Nanobody recognition of a glyoxalase-family protein

The site considered here poses a problem of mixed chemistry: a binder must cover tryptophan rings and other nonpolar groups while accommodating a carboxylate and an exposed stretch of backbone close by. The target is a glyoxalase/fosfomycin resistance/dioxygenase domain-containing protein, possibly a single domain of it, and the binder is a nanobody. Every structure and every verdict on binding below comes from computation, and none from experiment.

Target sequence: MSKPETVDEKQAAPMAPFHLAVPVHSMKEAKHFYGTILALQEGHGTTQYQIYNMWGHQLVIHDAGPTYRCLDLPVAHDEIPMPHFGVCLSVPEFQWLAKHLTTQRVTFHIKPHVRYEGTHGEQWKMFLKDPSGNNLEFKALRDATKLLAKYDV

Starting nanobody: QVQLVESGGSLVQPGGSLRLSCAASGRTYILDAMGWFRQAPGKEREFVAAIRFGGGTKNYADSAKGRFTLSRDNTKNTVYLQMNSLKPDDTAVYYCAAQILNLEPNIEEDYLYWGQGTQVTVSS

Folding the sequences together gives this model.
């Protein structure tokens, strides 16, 4: 009897991908931002939408017409723009992405920075806007396995 | 985090063939491309070949065209470099590297993750 080979014993199962669709006011400008500035890999698309690979998650931009703008709703606490979306990267990935975006001369809404550096609560954050005003946050935790940890430093 | 592990480097005679492997592990779903660079003694590291995951596009340095073939297995976590008609000038440490953005395949600085390298020696 041949021994069955089980894939699950050889590797950790990946998380199910997150899916997000966001409206944009110009497919041309959005494709430049997501596909050239951010340099995300493009998937299937039409003149009405475009799929992007956002580090294993699916991001879809949809044409919402030239009058769409994401309104800036400044939540009083810490001036964090809402709504926002993004990915939690490793610290080296975050730093590398920040360098790339700086080389592309991106204007950050909130510049790349670190809080609680050197502690287990160390976190990196940056915010930017796409051409329609949609807010992106990229963040990194020193230990990505502590995504839900409390950071009381 | 992603780890890259090269294997398959050895000593071969001129005209011989060798197949290098690079296995990626960890958060491999973030990778956009994998490729090979090499560094001969006393020389700068140079691009050899790369494959982009999202369409399978392959790029080769001029020195590799016609002799080297890059391939990727069905699991999409391992790439292979089949090297034929090897010459003494192919002697180098071969490094596997990976991109997390859709950037230029032949620019070393556009690769974030790197393996430790595997030695290929072509000598009679």
């Amino acid at each position: 009897m041949s021994k069955p080979e089980t894939v699950d014993e050889k590797q950790a199962a990946p998380m199910a991908p997150f899916h997000l669709a966001v409206p944009v006011h110009s497919m041309k400008e959005a494709k430049h931002f997501y596909g050239t500035i951010l340099a995300l890999q493009e998937g299937h698309g039409t003149t009405q939408y475009q799929i992007y690979n956002m580090w294993g998650h699916q991001l879809v931009i949809h044409d919402a017409g030239p009058t769409y703008r994401c309104l800036d709703l400044p939540v009083a606490h810490d001036e964090i723009p809402m709504p926002h979306f993004g990915v939690c990267l490793s610290v080296p990935e975050f730093q590398w992405l920040a360098k790339h975006l700086t080389t592309q001369r991106v204007t950050f809404h909130i510049k790349p920075h670190v809080r609680y550096e050197g502690t287990h609560g160390e976190q990196w954050k940056m915010f930017l806007k796409d051409p329609s005003g949609n807010n992106l946050e990229f963040k990194a935790l020193r230990d990505a396995t502590k995504l839900l940890a409390k950071y009381d430093v | 985090q992603v780890q890259l592990v090269e294997s398959g480097g050895s000593l071969v005679q001129p005209g011989g063939s060798l197949r290098l492997s690079c296995a990626a592990s960890g958060r491999t779903y973030i990778l956009d491309a994998m490729g090979w660079f090499r560094q001969a003694p006393g020389k700068e590291r140079e691009f050899v070949a790369a494959i982009r995951f999202g369409g399978g596009t392959k790029n080769y340095a001029d020195s590799a065209k016609g002799r080297f073939t890059l391939s990727r297995d069905n699991t999409k976590n391992t790439v292979y470099l089949q090297m034929n008609s090897l010459k003494p000038d192919d002697t180098a440490v071969y490094y596997c590297a990976a991109q997390i953005l859709n950037l230029e395949p032949n620019i070393e600085e556009d690769y974030l993750y790197w393996g430790q390298g595997t030695q290929v020696t072509v000598s009679s």

Residues are numbered sequentially along each chain, without an antibody numbering scheme. The target presents Glu93, Trp96 and His100 on a helix, and Pro14, Ala39, Gln41 and Trp55 on loops. In the nanobody's first binding loop, CDR1, Arg27 forms a salt bridge with target Glu93, while Tyr29 and Ile30 rest against target Pro14 and Trp55, respectively. In CDR3, Ile100, Leu101, Leu103 and Leu112 gather around target Trp96, Asn102 hydrogen-bonds backbone to backbone with target Ala39, and Tyr113 hydrogen-bonds to target Glu93. Each round makes substitutions in the nanobody and is judged against the best design so far, initially the starting one.

1. In silico, Arg27Glu should sharply lower affinity for the target. The original CDR1 arginine pairs with target Glu93, whereas the variant finds no reliable binding geometry. The likely cause is that a salt bridge gives way to repulsion between carboxylates. The starting design is kept.

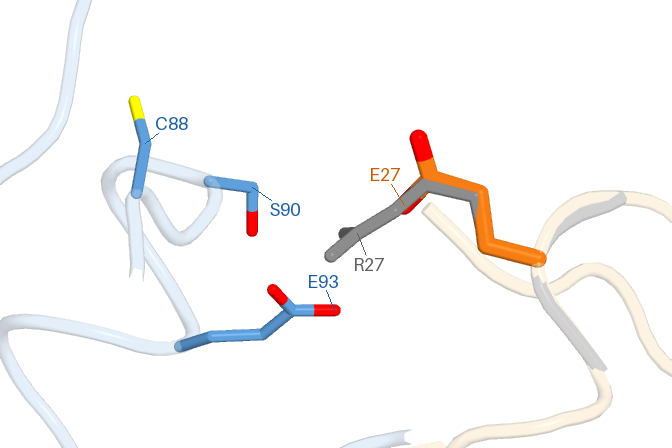
Arg27Glu overlaid on the earlier pose near target Cys88, Ser90 and Glu93, with the old side chain gray, the new one orange and target residues blue. Each close-up shows one of several predicted models, with close polar atoms joined by dashes; the text counts only contacts that most of the models share.

2. For binding to the target, Leu112Glu is predicted to be highly detrimental. This CDR3 leucine lies against target Glu93 and Trp96, and with glutamate the complex cannot be modelled with confidence. A carboxylate here would probably have to shed water beside a ring and a like charge. Leucine stays.

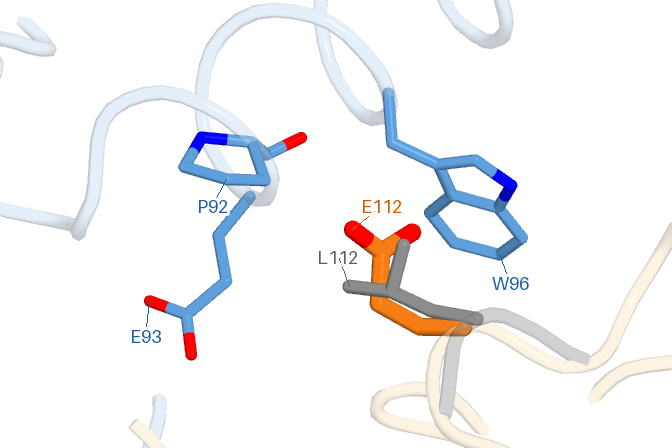
Leu112Glu overlaid on the earlier pose beside target Pro92, Glu93 and Trp96.

3. The computed effect of Leu112Met on binding is neutral. Methionine preserves the contacts with target Glu93 and Trp96 and reaches target Pro92, while nanobody Asn102 meets target Gln41. A flexible nonpolar chain seems an adequate stand-in for leucine, but the added contacts bring no evident benefit, and it is not adopted.

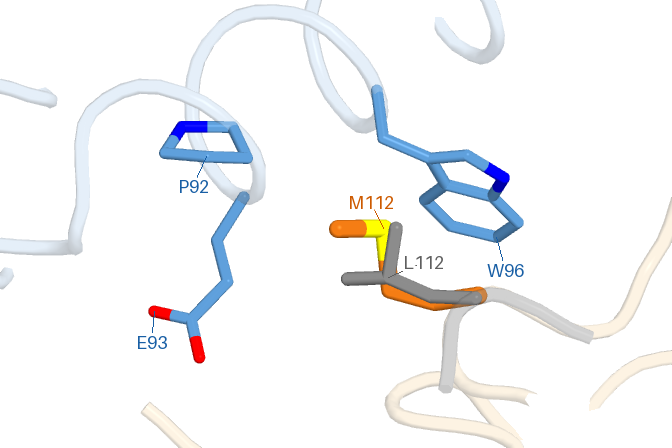
Leu112Met with target Pro92, Glu93 and Trp96.

4. Consider Arg52His together with Leu112Arg. The pair is predicted to hurt binding severely, and no dependable pose emerges. Arg52, in CDR2, has no lasting target contact to lose, whereas Leu112 covers part of target Trp96. A positive charge near target Glu93 might look attractive, yet it would replace that nonpolar cover. Neither substitution can be blamed individually, and both are dropped.

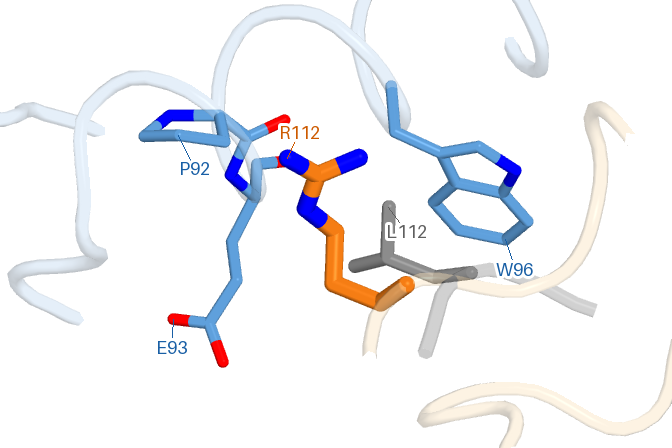
Leu112Arg with target Pro92, Glu93 and Trp96.

5. For the variant carrying Arg27Glu and Tyr113Arg, predicted affinity falls steeply relative to the best design so far. Both original residues bond to target Glu93, and without them the nanobody's placement becomes uncertain. Arg27Glu is damaging by itself, so the result shows only that an arginine at CDR3 position 113 does not rescue it. The pair is rejected.

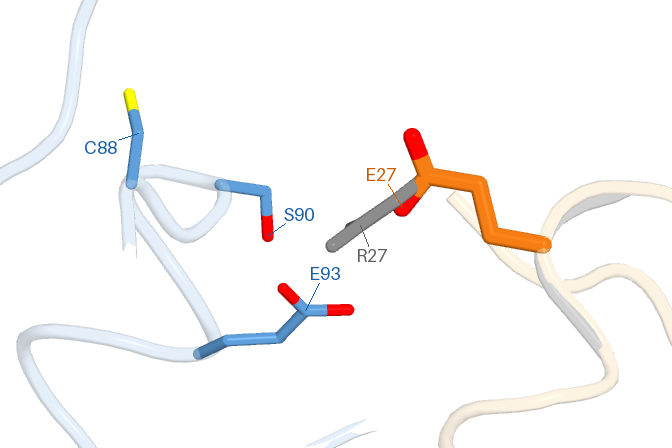
Arg27Glu overlaid on the earlier pose near target Cys88, Ser90 and Glu93.

6. Against the target, the variant with Leu112Asn and Tyr113Lys performs far worse in the calculation than the best design so far. It has no trustworthy pose. Lysine could in principle pair with target Glu93, but the substitutions together remove the leucine on target Trp96 and the tyrosine that both covers and hydrogen-bonds to the glutamate. Their separate costs are unknown, and neither is kept.

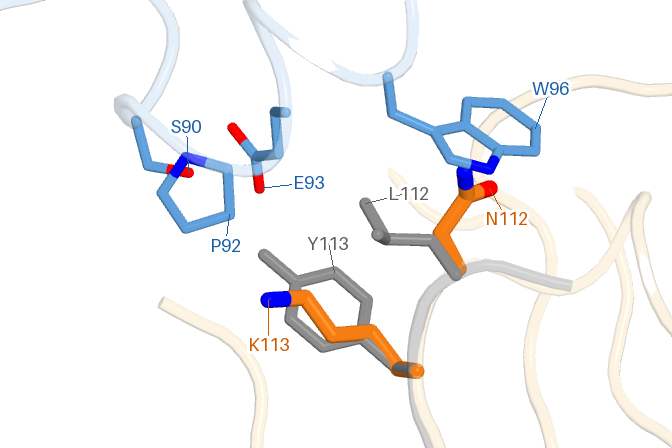
Leu112Asn and Tyr113Lys overlaid on the earlier pose near target Ser90, Pro92, Glu93 and Trp96.

7. In silico, Leu101Phe should greatly weaken binding. The CDR3 leucine sits among target Ala39, Trp55, Trp96 and His100. Phenylalanine exchanges the histidine contact for one with target Leu97, and nanobody Ile100 comes away from target Trp96. These modest changes hardly account for so large a loss, though a rigid ring may fit this recess poorly. Leucine is retained.

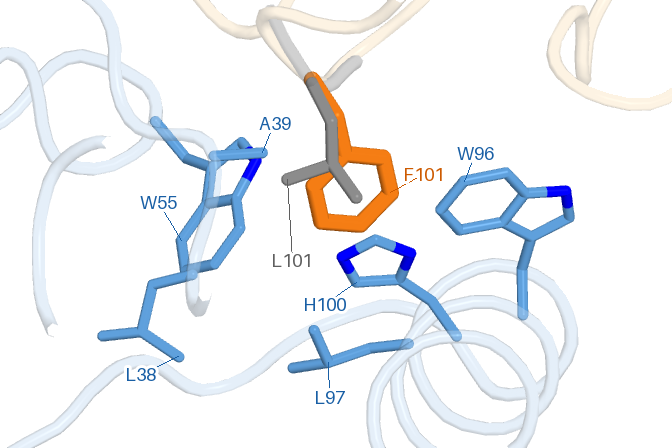
Leu101Phe among target Leu38, Ala39, Trp55, Trp96, Leu97 and His100.

8. For binding to the target, Tyr111Leu is expected to be very detrimental. This CDR3 tyrosine only grazes target Trp96, yet the variant yields no credible pose. So light a contact does not explain the result, and the ring may instead support the shape of its own loop. Tyrosine stays.

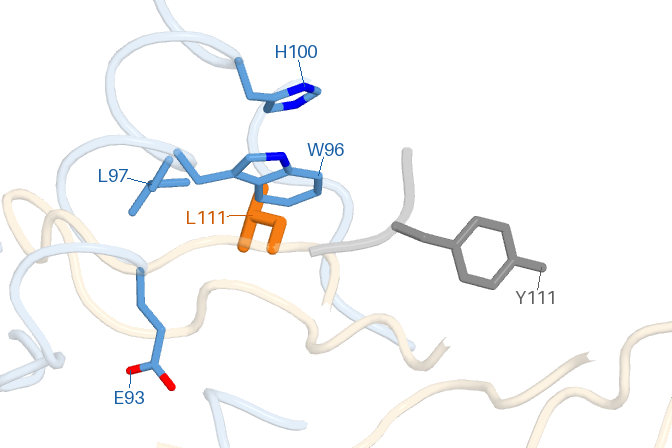
Tyr111Leu overlaid on the earlier pose near target Glu93, Trp96, Leu97 and His100.

9. The predicted effect of Arg27Glu with Leu101Gln is strongly negative. The pair removes the salt bridge to target Glu93 and puts a polar amide in place of the leucine between target Trp55 and Trp96. No convincing complex results. Since Arg27Glu alone does as much, the glutamine cannot be judged separately, and both are discarded.

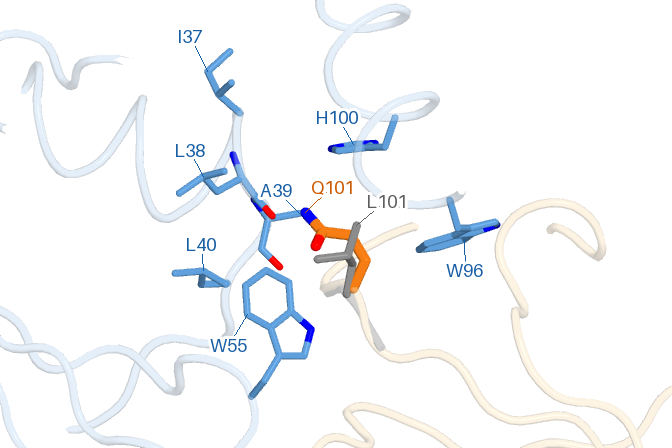
Leu101Gln overlaid on the earlier pose among target Leu38, Ala39, Trp55, Trp96 and His100.

10. Consider Gly54Ser together with Asp110Tyr. The pair is predicted to help binding. In CDR2, serine settles against target Gln41, which glycine only brushes. In CDR3, tyrosine lies against target His100, whereas aspartate only skims target Trp96. Nanobody Ile30 and Asn102 gain contacts with target Glu93 and Gln41, respectively, while Leu101 leaves target His100 and Leu103 leaves target Trp96. Fuller coverage of the site's edges may explain the gain, but the credit cannot be divided. Both substitutions are carried forward.

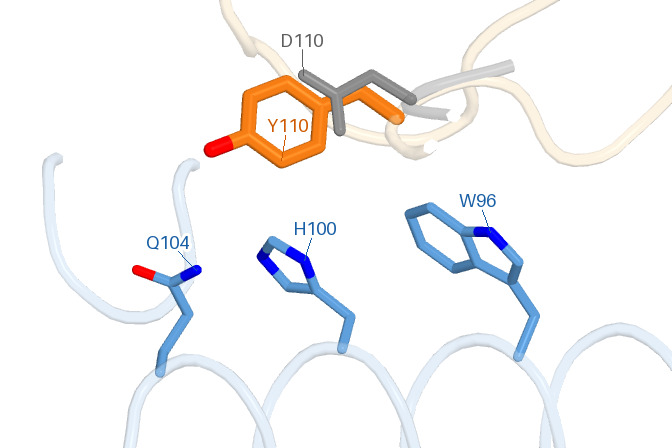
Asp110Tyr with target Trp96, His100 and Gln104.

11. For the Leu112Ala variant, computed affinity stays about level with the best design so far. Alanine still touches target Trp96 but no longer reaches target Glu93, and nanobody Asn102 parts from target Gln41. New hydrogen bonds may compensate, from nanobody Ser54 to target Gln41 and from the backbone of nanobody Tyr111 to target Trp96. A small nonpolar residue seems sufficient in this pose, but it is not adopted.

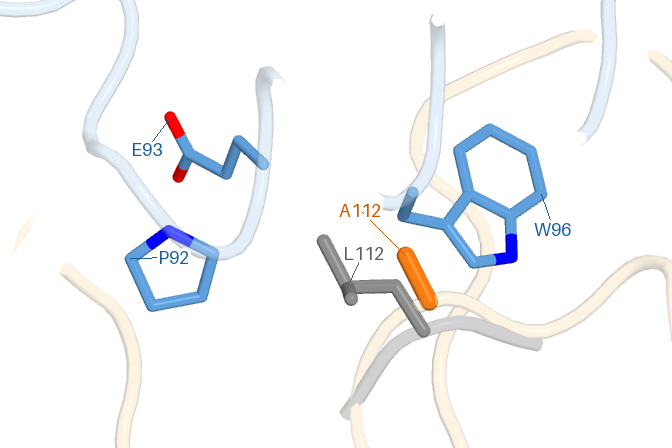
Leu112Ala with target Pro92, Glu93 and Trp96.

12. Against the target, the Ile100Val variant is predicted to perform better than the best design so far. The CDR3 isoleucine touches target Trp96 and makes a backbone hydrogen bond to target Trp55. Valine, one carbon smaller, gives up that bond but nestles against both tryptophans, and the pose shifts. Nanobody Arg27 now hydrogen-bonds to the backbone of target Trp55, Tyr29 reaches target Gly56, and Asp32 meets target Gln41. Nanobody Ile30, Ser54 and Leu101 lose touch with target Glu93, Gln41 and Trp55, respectively. The smaller side chain plausibly lets the nanobody seat more favorably, and valine is carried forward.

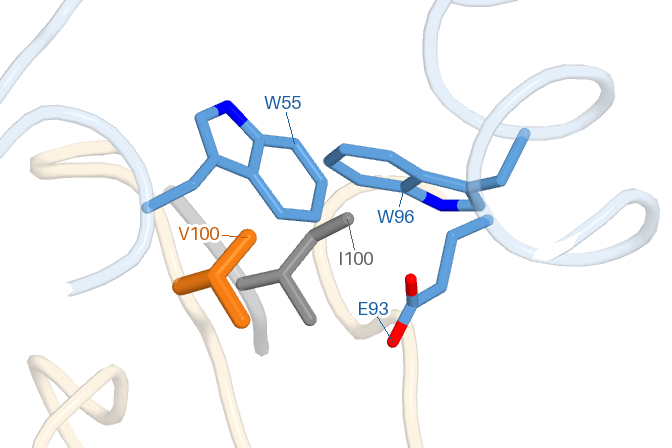
Ile100Val with target Trp55, Glu93 and Trp96.

13. In silico, Leu112Ala, now made alongside Val100, should markedly lower affinity. In the shifted pose, leucine spans target Trp55, Glu93 and Trp96, while alanine reaches only Trp96. Nanobody Arg27 and Val100 lose their contacts with target Trp55, and Tyr29 leaves target Gly56. Nanobody Leu101 regains target Trp55 and the Tyr111 backbone bonds to target Trp96, apparently without making up the loss. A substitution tolerated in round 11 is thus costly here, probably because leucine now braces the new arrangement. Leucine stays.

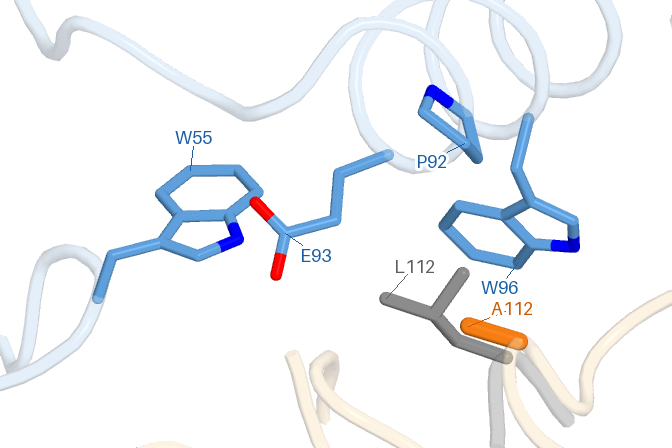
Leu112Ala with target Trp55, Pro92, Glu93 and Trp96.

14. For binding to the target, Ile107Val is predicted to be neutral. Neither side chain makes a persistent target contact from this part of CDR3, so trimming one carbon presumably goes unnoticed at the interface. Isoleucine is kept.

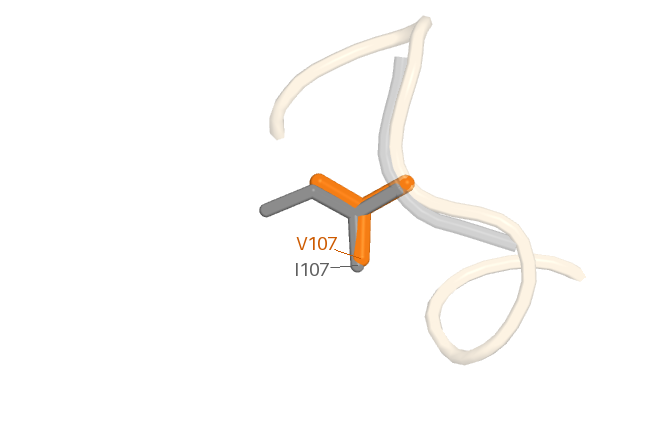
Ile107Val, with no target residue near enough to be drawn.

15. The modelled effect of Ile30Gln on binding is negative. The CDR1 isoleucine rests on target Trp55 and Gly56, and glutamine keeps only the tryptophan. Nanobody Arg27 loses both its salt bridge to target Glu93 and its bond to the target Trp55 backbone, and Leu112 also leaves that tryptophan. In exchange, nanobody Asp32 hydrogen-bonds to Asn53 on a target strand, and nanobody Ser54 and Asn102 touch target Gln41. These polar contacts seem poor compensation for unsettling CDR1, and isoleucine remains.

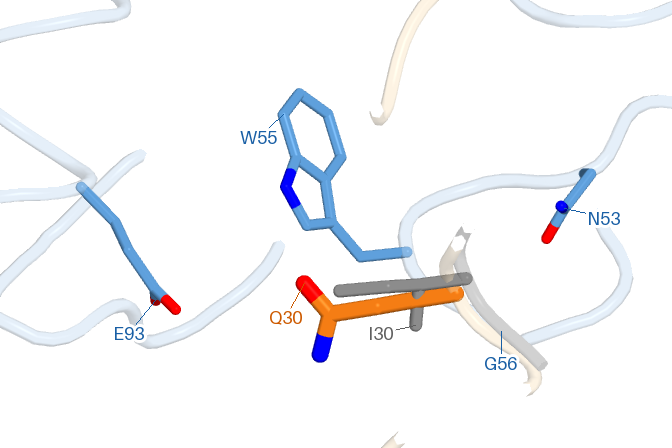
Ile30Gln with target Asn53, Trp55, Gly56 and Glu93.

16. Consider Gln99Leu. It is predicted to hurt binding badly. Neither residue engages the target consistently from this position at the start of CDR3, and the only contact lost is between nanobody Asp32 and target Gln41. That scarcely explains the size of the effect, which may arise within the nanobody's own loops. Glutamine is retained.

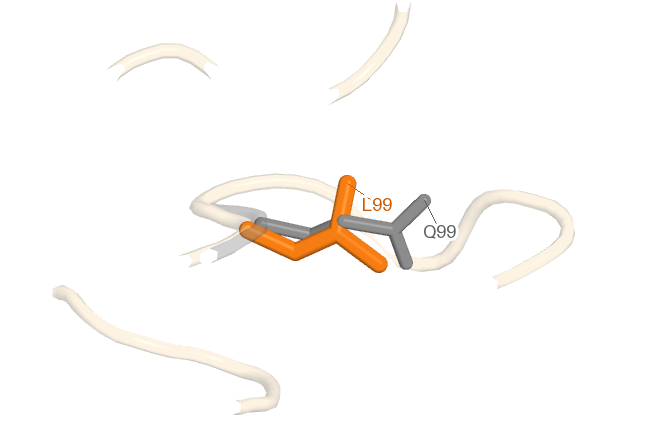
Gln99Leu, with no target residue near enough to be drawn.

17. For the Asp32Ile variant, predicted affinity rises relative to the best design so far. Both side chains lie against target Gln41 from CDR1, and the only change elsewhere is the loss of the bond from nanobody Arg27 to the target Trp55 backbone. The contacts do not explain the gain, but isoleucine may make the same contact without the cost of partly burying a charge. It is carried forward.

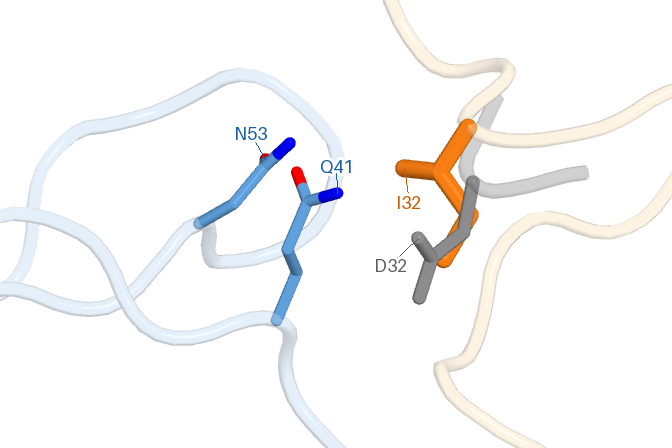
Asp32Ile with target Gln41 and Asn53.

18. Against the target, the variant with Arg27Met and Tyr111Gly performs far worse in the model than the best design so far. Its binding geometry is unresolved. Methionine cannot form the salt bridge to target Glu93, and glycine removes the ring that skirts target Trp96. Both positions have proved sensitive on their own, so either could be responsible, and neither substitution is kept.

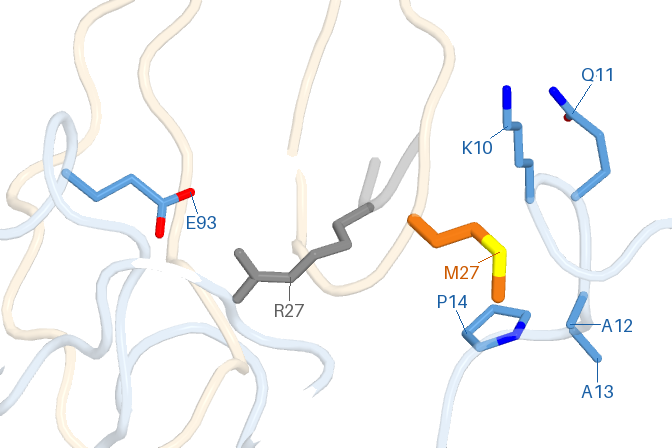
Arg27Met overlaid on the earlier pose near target Lys10, Gln11, Pro14 and Glu93.

The best design overall is that of round 17, which carries Asp32Ile, Gly54Ser, Ile100Val and Asp110Tyr. It is predicted to bind far better than the starting nanobody, and its interface is modelled with confidence.

Final nanobody: QVQLVESGGSLVQPGGSLRLSCAASGRTYILIAMGWFRQAPGKEREFVAAIRFSGGTKNYADSAKGRFTLSRDNTKNTVYLQMNSLKPDDTAVYYCAAQVLNLEPNIEEYYLYWGQGTQVTVSS

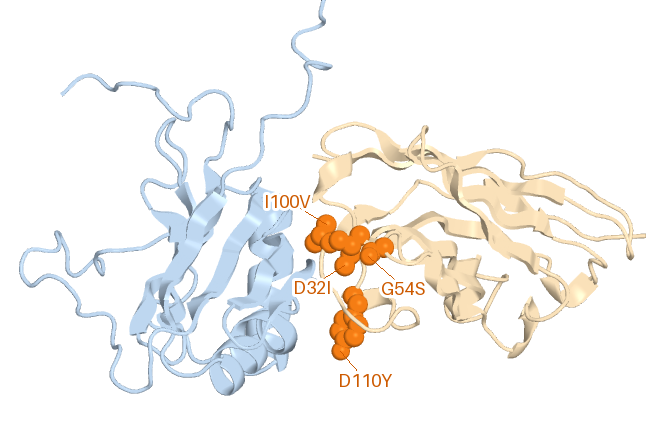
The whole final complex, with the target pale blue, the nanobody pale orange and the side chains that differ from the start as orange spheres.

For this target, the predictions favor a nonpolar patch of well-chosen size beside polar partners for target Glu93. On the nanobody, those partners are Arg27, with its salt bridge, and Tyr113, with its hydrogen bond, although the tyrosine is never tested alone. Target Trp55 and Trp96 are best met by aliphatic side chains: Ile30 and Val100 on the first, Leu101 on the second, and Leu112 across both. Nanobody Asn102 supplies a backbone hydrogen bond to target Ala39, while Leu103 and Tyr29 cover target His100 and Pro14, respectively. At the edges, the predictions favor nanobody Ile32 against target Gln41 and, as a pair, Ser54 with Tyr110, whose ring meets target His100.

The predictions disfavor carboxylates at nanobody positions 27 and 112, phenylalanine at 101, glutamine at 30, and alanine at 112 once Val100 is present. They also favor leaving nanobody Gln99 and Tyr111 in place, since replacing either with leucine is computed to be costly even though they touch the target little or not at all.